# Side-chain edits in a minibinder against the zonadhesin VWFD domain

The target was the VWFD domain of mouse zonadhesin.

Target sequence: ERCTIFGDPYYLTFDGFTYHFLGRMNYYLIKTVDKLPRGIEPLIMEGRNKISPKGSSTLHEVTTIVYGYKIQLQEELVVLVNDEKVAVPYNPNEHLRVMLRAQRLLLVTDFEMVLDFDGKHSAVISLPTTYRGLTRGLCGNYDRDQSNELMLPSGVLTSNVHVFGNSWEVKAQHAF

Starting binder sequence: QPLFSDRFHDQLQALLRRIRERRERARRERAAGNSSASPEADRFDTPEDQAAFEAIFQAGLNQ

Folding the sequences together gives this model.
Amino acid sequence: ERCTIFGDPYYLTFDGFTYHFLGRMNYYLIKTVDKLPRGIEPLIMEGRNKISPKGSSTLHEVTTIVYGYKIQLQEELVVLVNDEKVAVPYNPNEHLRVMLRAQRLLLVTDFEMVLDFDGKHSAVISLPTTYRGLTRGLCGNYDRDQSNELMLPSGVLTSNVHVFGNSWEVKAQHAF
Amino acid sequence: QPLFSDRFHDQLQALLRRIRERRERARRERAAGNSSASPEADRFDTPEDQAAFEAIFQAGLNQ
């Protein structure tokens, strides 16, 4: 299944639910649950939004935390790995690869994750069905049920898109 | 710029699945004592894989 982020921005979840959330901060798109089956790799993806010149919010960076790497796909097709700019194609090991084709960045992993980002405002995230029920965040819970899509980090459901979206804001992780 | 299509993503995931299955088979063969199984079968970037990636990209650009 796929999660799509597009426009100002709209989110189309793994379960096919579409909503509009005008957040201006950094948000968890995908955060795997703490207790994972053996063989399922922990995954965090964060979407950083920014105010456009027109005053609307758009996606400007997708950060992936996987296999001990922090991989930032940024606006203007810039790639950082563990806070250092890298050249693309980036092929550090047998688990992941970053590629640039047709003005789009692609991050792929050996567990069939695909992140496709245009460096402007649109992204597509593909996850295999082995992640069904194991995700949280703005991309939803991947359970084939749209009725429980707006789930807070606590597990409580809301009908308010703004409450849902703001609850998934990534807070500062630094001591400073 | 338009996003890559659902078909492109499906083809790319299918290639990733084939690579993973090849690597798992090679590991099983080495564990069974078959010395012909090369460590290069564990690579993510073999020339064959690179050609397959390029074929998928070319098909996606023509859609």
């Amino acid at each position: 299944e796929r999660c799509t982020i597009f426009g100002d921005p709209y989110y189309l979840t793994f379960d096919g639910f579409t909503y509009h959330f005008l957040g201006r901060m950094n948000y968890y798109l995908i955060k795997t649950v703490d207790k994972l089956p053996r063989g399922i790799e922990p995954l965090i993806m964060e979407g950083r939004n920014k105010i456009s010149p027109k005053g609307s919010s758009t996606l400007h960076e997708v950060t992936t935390i996987v296999y001990g790497y922090k991989i930032q796909l940024q606006e203007e097709l810039v790639v950082l790995v563990n806070d250092e700019k890298v050249a693309v194609p980036y092929n550090p090991n047998e688990h992941l690869r970053v590629m640039l084709r047709a003005q789009r960045l692609l991050l792929v992993t050996d567990f069939e994750m695909v992140l496709d980002f245009d460096g402007k405002h649109s992204a597509v995230i593909s996850l295999p069905t082995t992640y069904r029920g194991l995700t949280r965040g703005l991309c939803g819970n991947y359970d084939r049920d749209q009725s429980n899509e707006l789930m807070l980090p606590s597990g409580v459901l809301t009908s308010n898109v703004h409450v849902f979206g703001n609850s998934w804001e990534v807070k500062a992780q630094h001591a400073f | 710029q338009p996003l890559f299509s659902d078909r492109f993503h499906d083809q790319l995931q299918a290639l990733l699945r084939r690579i993973r299955e090849r690597r798992e088979r090679a590991r099983r063969e080495r564990a069974a004592g078959n010395s012909s199984a090369s460590p290069e079968a564990d690579r993510f970037d073999t020339p064959e894989d690179q050609a397959a990636f390029e074929a998928i990209f070319q098909a996606g650009l023509n859609q």

Every structure and every effect on binding described here was computed, not measured.

## Trial 1: Leu16→Phe, Arg20→His, Gln58→Lys

With Leu16→Phe, Arg20→His and Gln58→Lys, the binder was predicted to bind worse than its parent, the starting design, which was retained. In helix 1, Leu16 had packed against target Val108 and Glu112, and Arg20 had formed a salt bridge with that glutamate. The pose shifted, and both replacements left target Glu112 for the region around Glu94 and Asp110. In helix 2, Lys58 brought a positive charge close to target Arg101. Either the lost bridge or the new repulsion could have contributed.

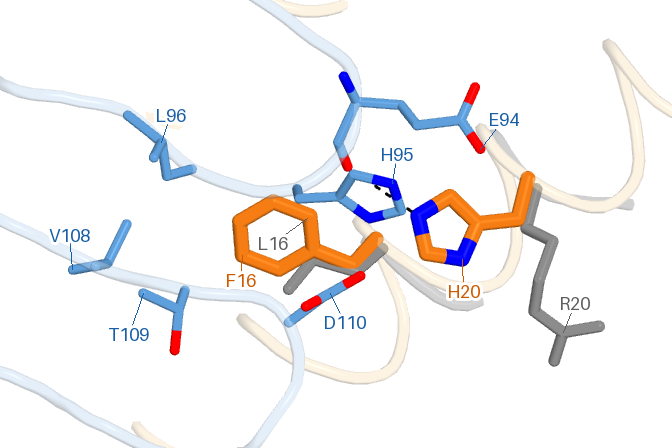
Leu16→Phe and Arg20→His, with the old binder laid onto the new pose, showing old side chains in gray, new ones in orange and target residues, including Glu94, Val108 and Asp110, in blue. These views use one predicted model apiece and draw its polar contacts as dashes; the text follows the consensus of the predictions, so the two can differ.

## Trial 2: Leu16→Phe, Asp42→Asn, Phe44→Leu

The combination of Leu16→Phe, Asp42→Asn and Phe44→Leu was predicted to bind far worse and was dropped. In the parent's loop, Asp42 only grazed target Glu94, whereas Phe44 covered a broad target patch including Leu96, Arg97 and Val108. The variant could not be placed reliably, so disrupted packing was only a possible explanation.

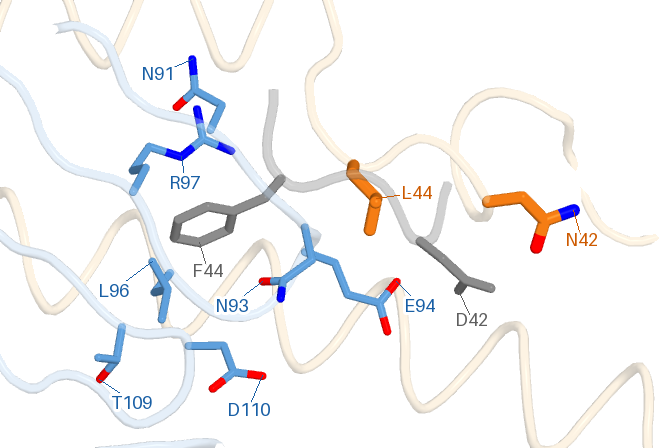
Phe44→Leu and Asp42→Asn, with target Glu94, Leu96, Arg97 and Asp110.

## Trial 3: Leu3→Phe, His9→Tyr

A variant carrying Leu3→Phe and His9→Tyr was predicted to bind better and became the parent. Tyr9, in helix 1, kept histidine's packing against target Arg2, Asp116 and Val124 and its hydrogen bond to Asp116, though not the one to Ser126. In the N-terminal loop, Phe3 gave up leucine's contacts with target Ser122 and Val124 and merely brushed Arg104. Tyrosine's larger ring and hydroxyl may have suited this partly polar strand surface, but neither edit was tested alone.

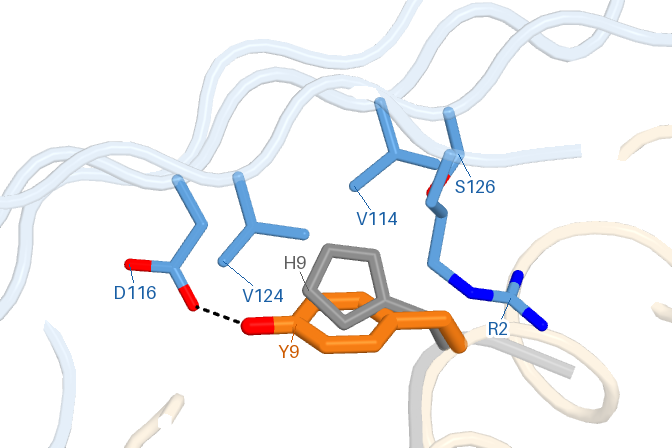
His9→Tyr, with target Arg2, Val114, Asp116, Val124 and Ser126.

## Trial 4: Phe3→Leu, Asp6→Ser, Gln13→Leu

Predicted binding was far worse after Phe3→Leu, Asp6→Ser and Gln13→Leu, and the parent stood. Ser6 offered target Arg2 a hydrogen bond in place of aspartate's salt bridge. Leu13 lay against target Glu112 and Ser126 but could not reproduce glutamine's hydrogen bond to the Glu112 backbone. Binder position 3 made little contact either way, so the weakened polar pairings along helix 1 seemed the likelier cause.

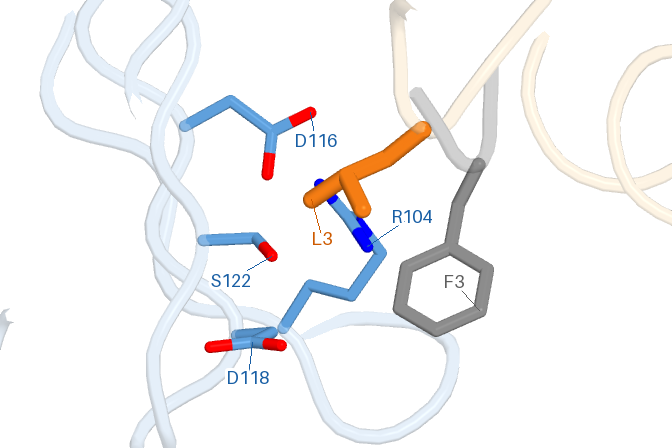
Phe3→Leu, with target Arg104, Asp116, Asp118 and Ser122.

## Trial 5: Asp6→Asn, Tyr9→Thr

Asp6→Asn and Tyr9→Thr gave a design predicted to bind far worse, and neither was kept. Neutral Asn6 stayed against target Arg2 and made a backbone hydrogen bond, but lost the salt bridge. The short Thr9 also touched that arginine, yet no longer reached target Asp116 or Val124. The result suggested a need for charge at binder position 6, reach at position 9, or both.

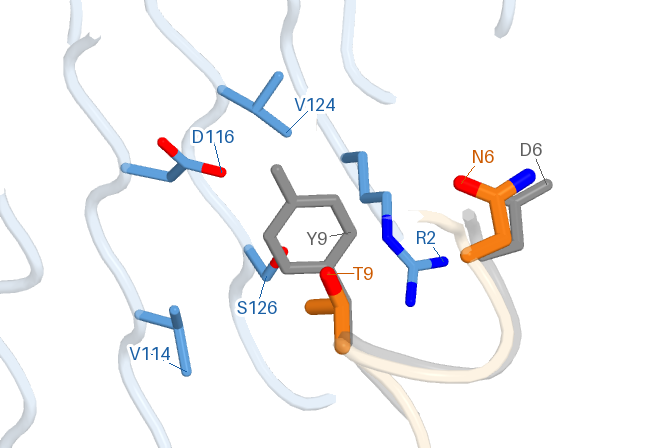
Tyr9→Thr and Asp6→Asn, with target Arg2, Asp116 and Val124.

## Trial 6: Asp45→Gly

With Asp45→Gly alone, the binder was predicted to bind better, and the edit was carried forward. This loop aspartate had packed against target Arg97 and formed a salt bridge with it, while glycine scarcely met it. The neighboring binder Phe44 gained backbone hydrogen bonds to target Glu94 and Arg97, although it left Val108. Glycine's flexibility may have let the loop settle in a way that outweighed the lost ion pair.

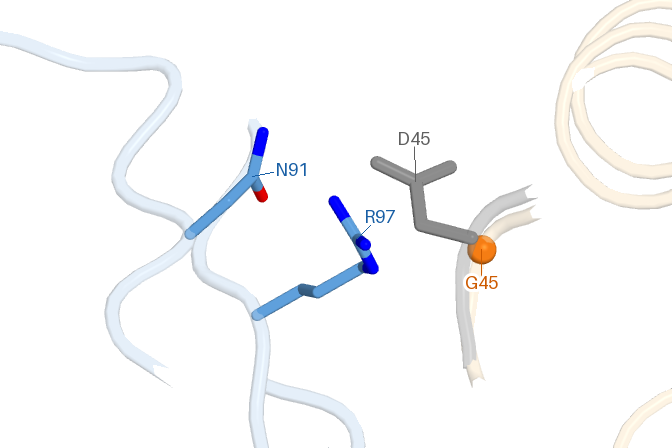
Asp45→Gly, with target Asn91 and Arg97.

## Trial 7: Leu12→Phe, Leu16→Tyr

Introducing Leu12→Phe and Leu16→Tyr made predicted binding far worse, so the parent was unchanged. Its Leu12 rested on target Val114, and its Leu16 on target Val108 and Glu112. No dependable pose emerged for the variant, but aromatic rings may have been too bulky where helix 1 lay against the target's strands.

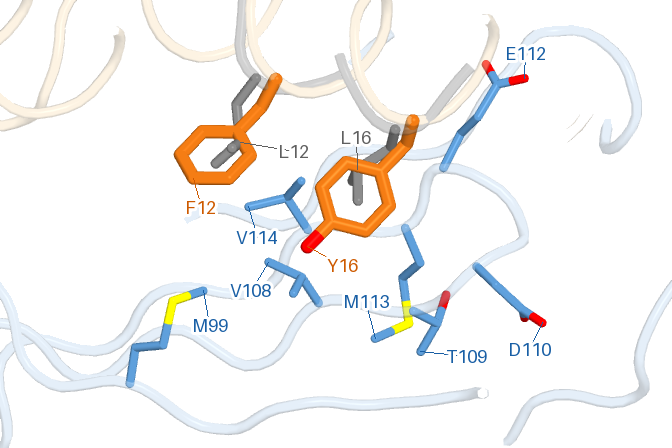
Leu16→Tyr and Leu12→Phe, with target Val108, Glu112 and Val114.

## Trial 8: Asp10→Val, Leu16→Arg, Arg23→Lys

The design with Asp10→Val, Leu16→Arg and Arg23→Lys was predicted to bind far worse and was set aside. Valine removed the charge that had paired with target Arg2, arginine put a charge where leucine had met target Val108, and lysine altered a partner of target Glu94 and Asp110. The new pose was too uncertain to show which change mattered.

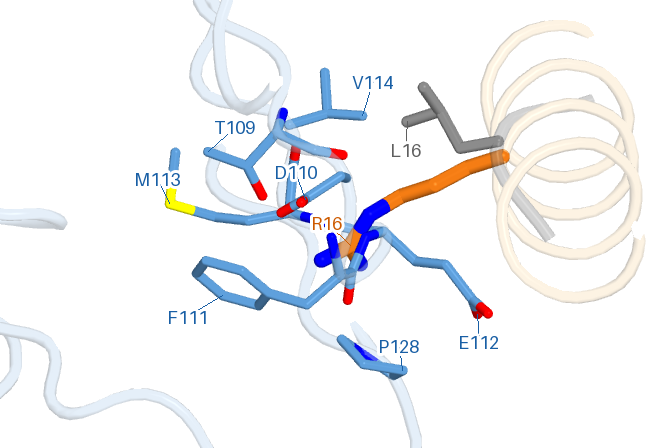
Leu16→Arg, with the variant laid onto the parent's pose near target Asp110, Glu112 and Val114.

## Trial 9: Arg23→Lys

On its own, Arg23→Lys was predicted to worsen binding and was not adopted here. Like arginine, Lys23 hydrogen-bonded to the backbone of target Glu94 and formed a salt bridge with Asp110. Binder Phe44 lost its backbone hydrogen bond to target Glu94, while binder Arg27 gained a salt bridge to the same residue. These mixed changes did not clearly explain the result.

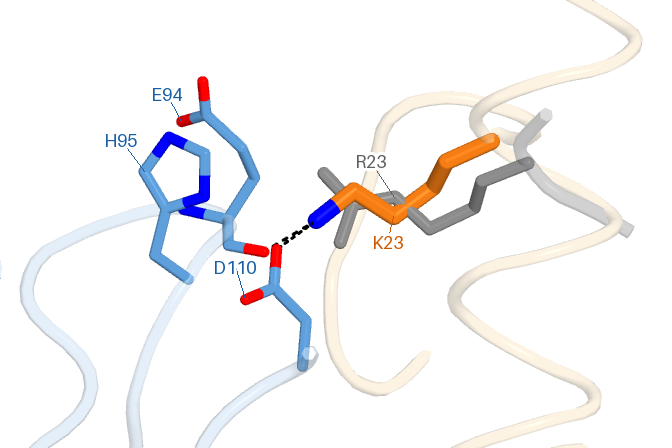
Arg23→Lys, with target Glu94, His95 and Asp110.

## Trial 10: Phe4→Gln, Tyr9→Trp

After Phe4→Gln and Tyr9→Trp, the binder was predicted to bind worse, and both edits were discarded. Gln4 preserved the packing against target Arg104. Trp9 spread further than tyrosine, onto target Val114 and Ser126, but made no hydrogen bond to Asp116. Binder Asp10 also lost its bridge to target Arg2, and binder Gln13 its bond to the target Glu112 backbone. Broader packing apparently failed to repay these polar losses.

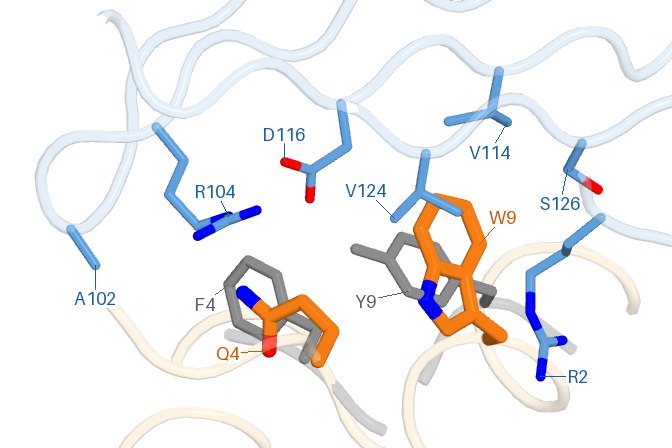
Tyr9→Trp and Phe4→Gln, with target Arg2, Arg104, Asp116 and Ser126.

## Trial 11: Asn34→Leu, Ser35→Gly, Gly60→Ala

Asn34→Leu, Ser35→Gly and Gly60→Ala left predicted binding about the same, and the parent remained. Binder positions 34 and 35 lay in a loop and position 60 in helix 2. None held a lasting contact with the target before or after, which probably accounted for their tolerance.

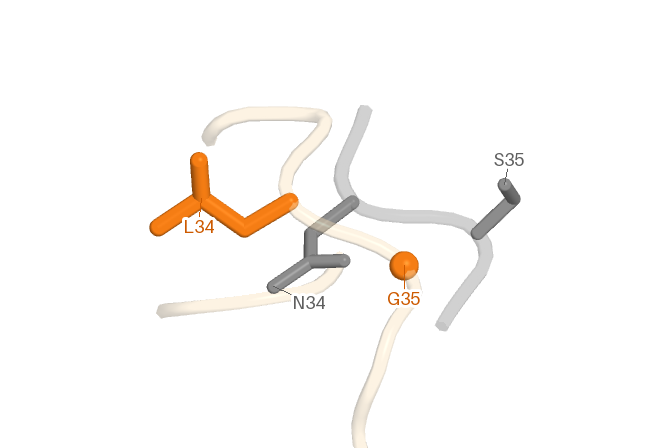
Asn34→Leu and Ser35→Gly, with no target residue near enough to draw.

## Trial 12: Leu12→Ile, Arg43→Glu, Phe44→Leu

A binder bearing Leu12→Ile, Arg43→Glu and Phe44→Leu was predicted to bind about as well as the parent and did not replace it. Ile12 maintained the contact with target Val114. Glu43 lost arginine's salt bridge to target Glu94 and rested against Asn91. Leu44 covered much of phenylalanine's patch and formed a main-chain hydrogen bond with target Asn93. Gains and losses may have balanced, and an aromatic ring at binder position 44 appeared dispensable in this setting.

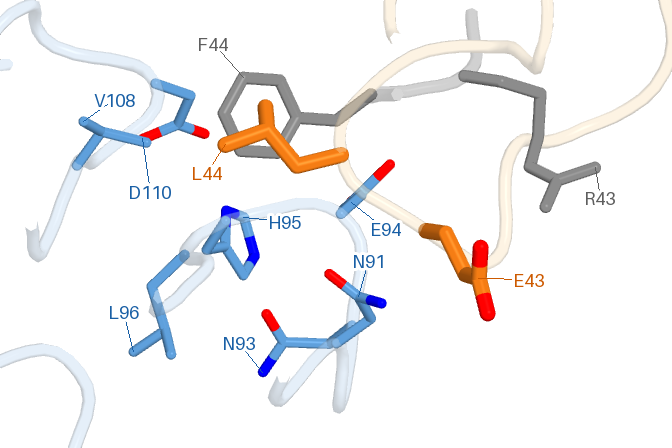
Phe44→Leu and Arg43→Glu, with target Asn91, Asn93, Glu94 and Leu96.

## Trial 13: Pro2→Lys, Tyr9→His, Arg23→His

Together, Pro2→Lys, Tyr9→His and Arg23→His were predicted to make binding far worse, and none was retained. Binder position 2 had no stable contact in either form. His9 recovered the contacts it had made in the starting design. His23 still touched target Glu94 but lost both the hydrogen bond to its backbone and the salt bridge to Asp110. This shorter, mostly neutral side chain plausibly added to any cost of removing tyrosine.

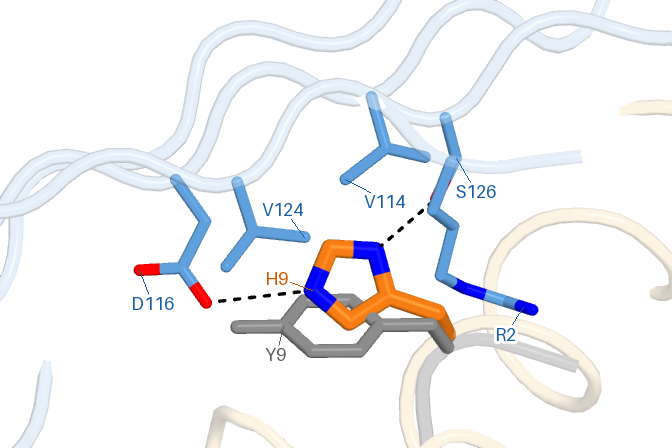
Tyr9→His, with target Arg2, Asp116, Val124 and Ser126.

## Trial 14: Leu16→Asp, Glu54→Asp

The variant with Leu16→Asp and Glu54→Asp was predicted to bind far worse and went no further. It had no trustworthy pose. In the parent's arrangement, Asp16 would have replaced nonpolar packing against target Val108 with a negative charge beside Glu112. The shorter Asp54 might also have struggled to maintain the salt bridge from helix 2 to target Arg101.

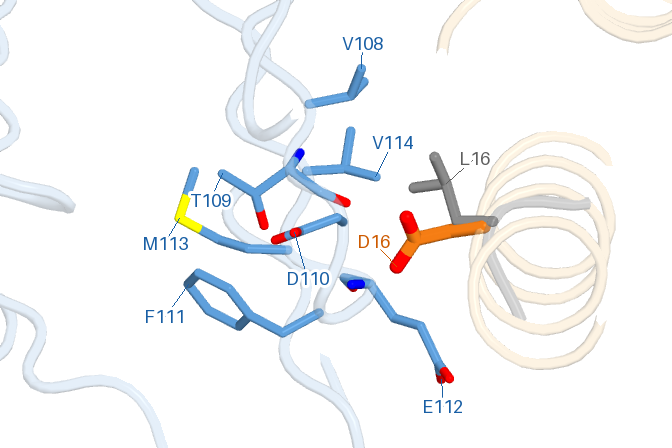
Leu16→Asp, with the variant laid onto the parent's pose near target Val108, Asp110 and Glu112.

## Trial 15: Arg23→Lys, Arg43→Leu, Phe57→Tyr

Arg23→Lys, Arg43→Leu and Phe57→Tyr produced a design predicted to bind better, which became the parent. Arg43 had formed a salt bridge with target Glu94. Leu43 instead lay across target residues Glu94 to Arg97 and Val108 to Asp110, with a main-chain hydrogen bond to Asn93. It thus took over the patch from binder Phe44, which now rested on target Arg97 and Met99.

In helix 2, Tyr57 gave up phenylalanine's contacts with target Met99 and Leu106, stayed against Arg101 and hydrogen-bonded to the Ala102 backbone. Lys23 kept only the bond to the target Glu94 backbone. Because lysine alone had been unfavorable, the gain probably came from Leu43, Tyr57 or both.

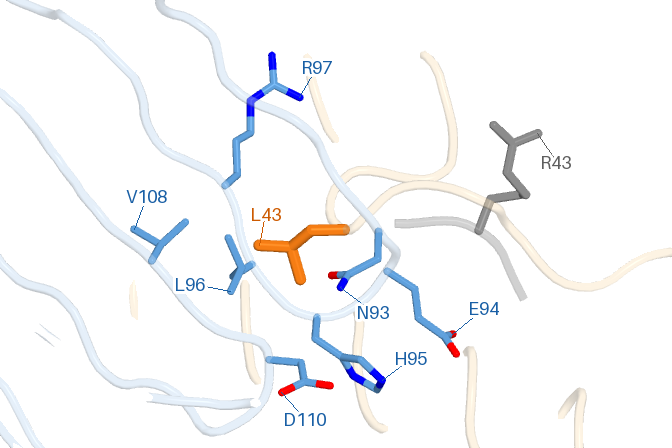
Arg43→Leu, with the old binder laid onto the new pose near target Asn93, Glu94, Leu96 and Val108.

## Trial 16: Arg27→Lys

Predicted binding was essentially unchanged by Arg27→Lys, so the parent kept its arginine. That helix 1 residue had formed a salt bridge with target Glu94, whereas lysine made no persistent contact. The bridge seemed to contribute little, as is common for ion pairs that compete with water.

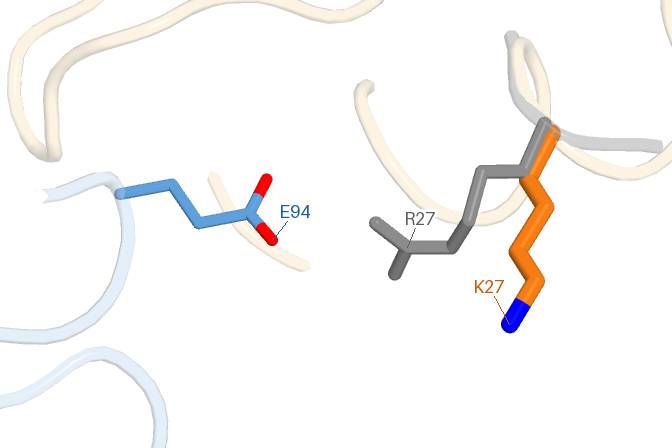
Arg27→Lys, with target Glu94.

## Trial 17: Asp6→Ser, Phe8→Thr, Phe53→Trp

With Asp6→Ser, Phe8→Thr and Phe53→Trp, the design was predicted to bind worse, leaving the parent in place. Ser6 lost the salt bridge to target Arg2, and Thr8 lost phenylalanine's faint contact with target Leu106. In helix 2, Trp53 stayed on target Met99 but exchanged Arg101 and Leu106 for Val108. The missing charge fitted earlier results at binder position 6, although the altered packing may have shared the blame.

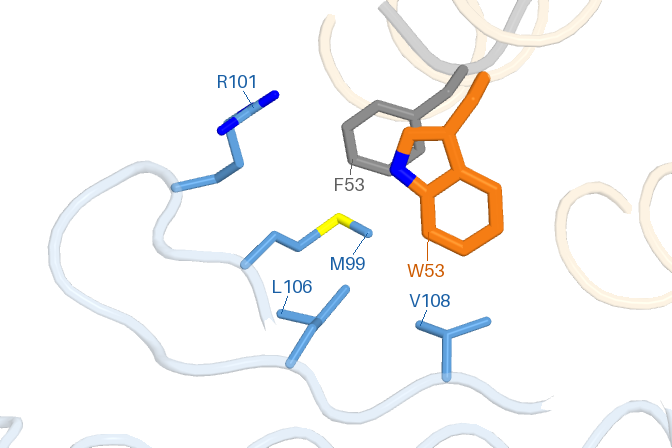
Phe53→Trp, with target Met99, Arg101, Leu106 and Val108.

## Trial 18: Asp10→Phe, Leu16→Met, Phe44→Glu

The binder with Asp10→Phe, Leu16→Met and Phe44→Glu was predicted to bind far worse and was rejected. In the parent, Asp10 paired with target Arg2, Leu16 met target Val108 and Glu112, and Phe44 lay on target Arg97 and Met99. The edits removed a charge, reshaped a hydrophobic contact and replaced a ring with an acid. Without a reliable pose, none could be singled out.

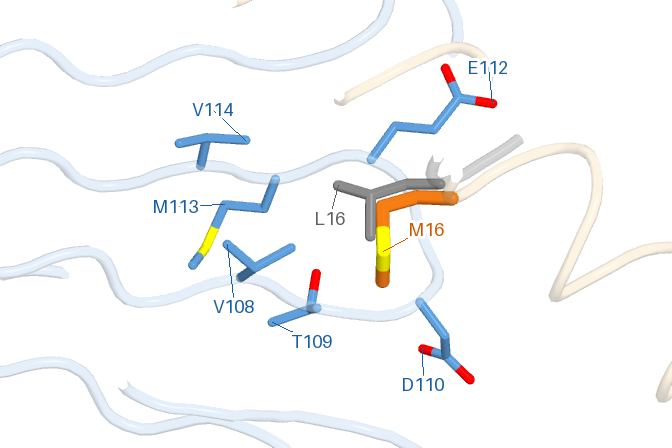
Leu16→Met, with target Val108, Glu112 and Val114.

## The resulting design

The best design came from trial 15 and was predicted to bind far better than the start, with a confidently modelled interface. It carried Leu3→Phe, His9→Tyr, Arg23→Lys, Arg43→Leu, Asp45→Gly and Phe57→Tyr.

Final binder sequence: QPFFSDRFYDQLQALLRRIRERKERARRERAAGNSSASPEADLFGTPEDQAAFEAIYQAGLNQ

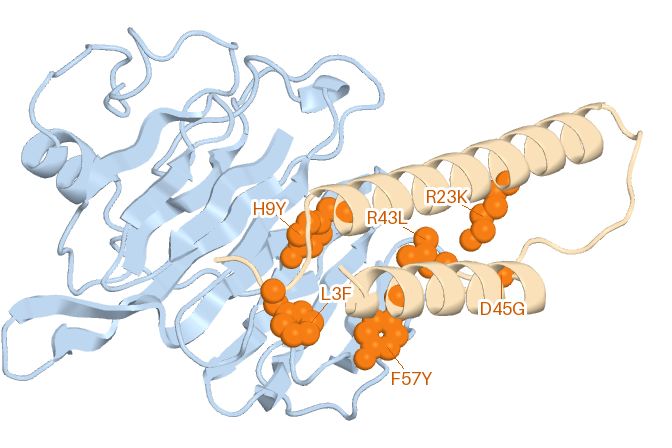
The whole final complex, with the target in pale blue, the binder in pale orange and side chains that differ from the start as orange spheres.

## What the target wants from a binder

Along helix 1, the predictions favored modestly sized hydrophobic residues flanked by matched polar groups. Leucine or isoleucine at binder position 12 met target Val114, and Leu16 met target Val108. Around them, Asp6 and Asp10 paired with target Arg2, Tyr9 hydrogen-bonded to target Asp116, and Gln13, Arg17 and Arg20 engaged target Glu112.

In the binder's loop, they favored glycine at position 45, the only improvement isolated by a single edit, and a hydrophobic residue at 43 or 44 over the patch around target Leu96. In helix 2, the favored design set Phe53 on target Met99 and Leu106, Glu54 against target Arg101, and Tyr57 at the backbone of target Ala102.

The predictions argued against neutralizing binder Asp6 or Asp10, or replacing Tyr9 with threonine, histidine or tryptophan. Most consistently, they argued against changing Leu16, since designs with an aromatic residue, a charged residue or methionine there were all predicted to bind worse. Each of these edits came with others, so the warnings rested on recurring patterns rather than isolated effects.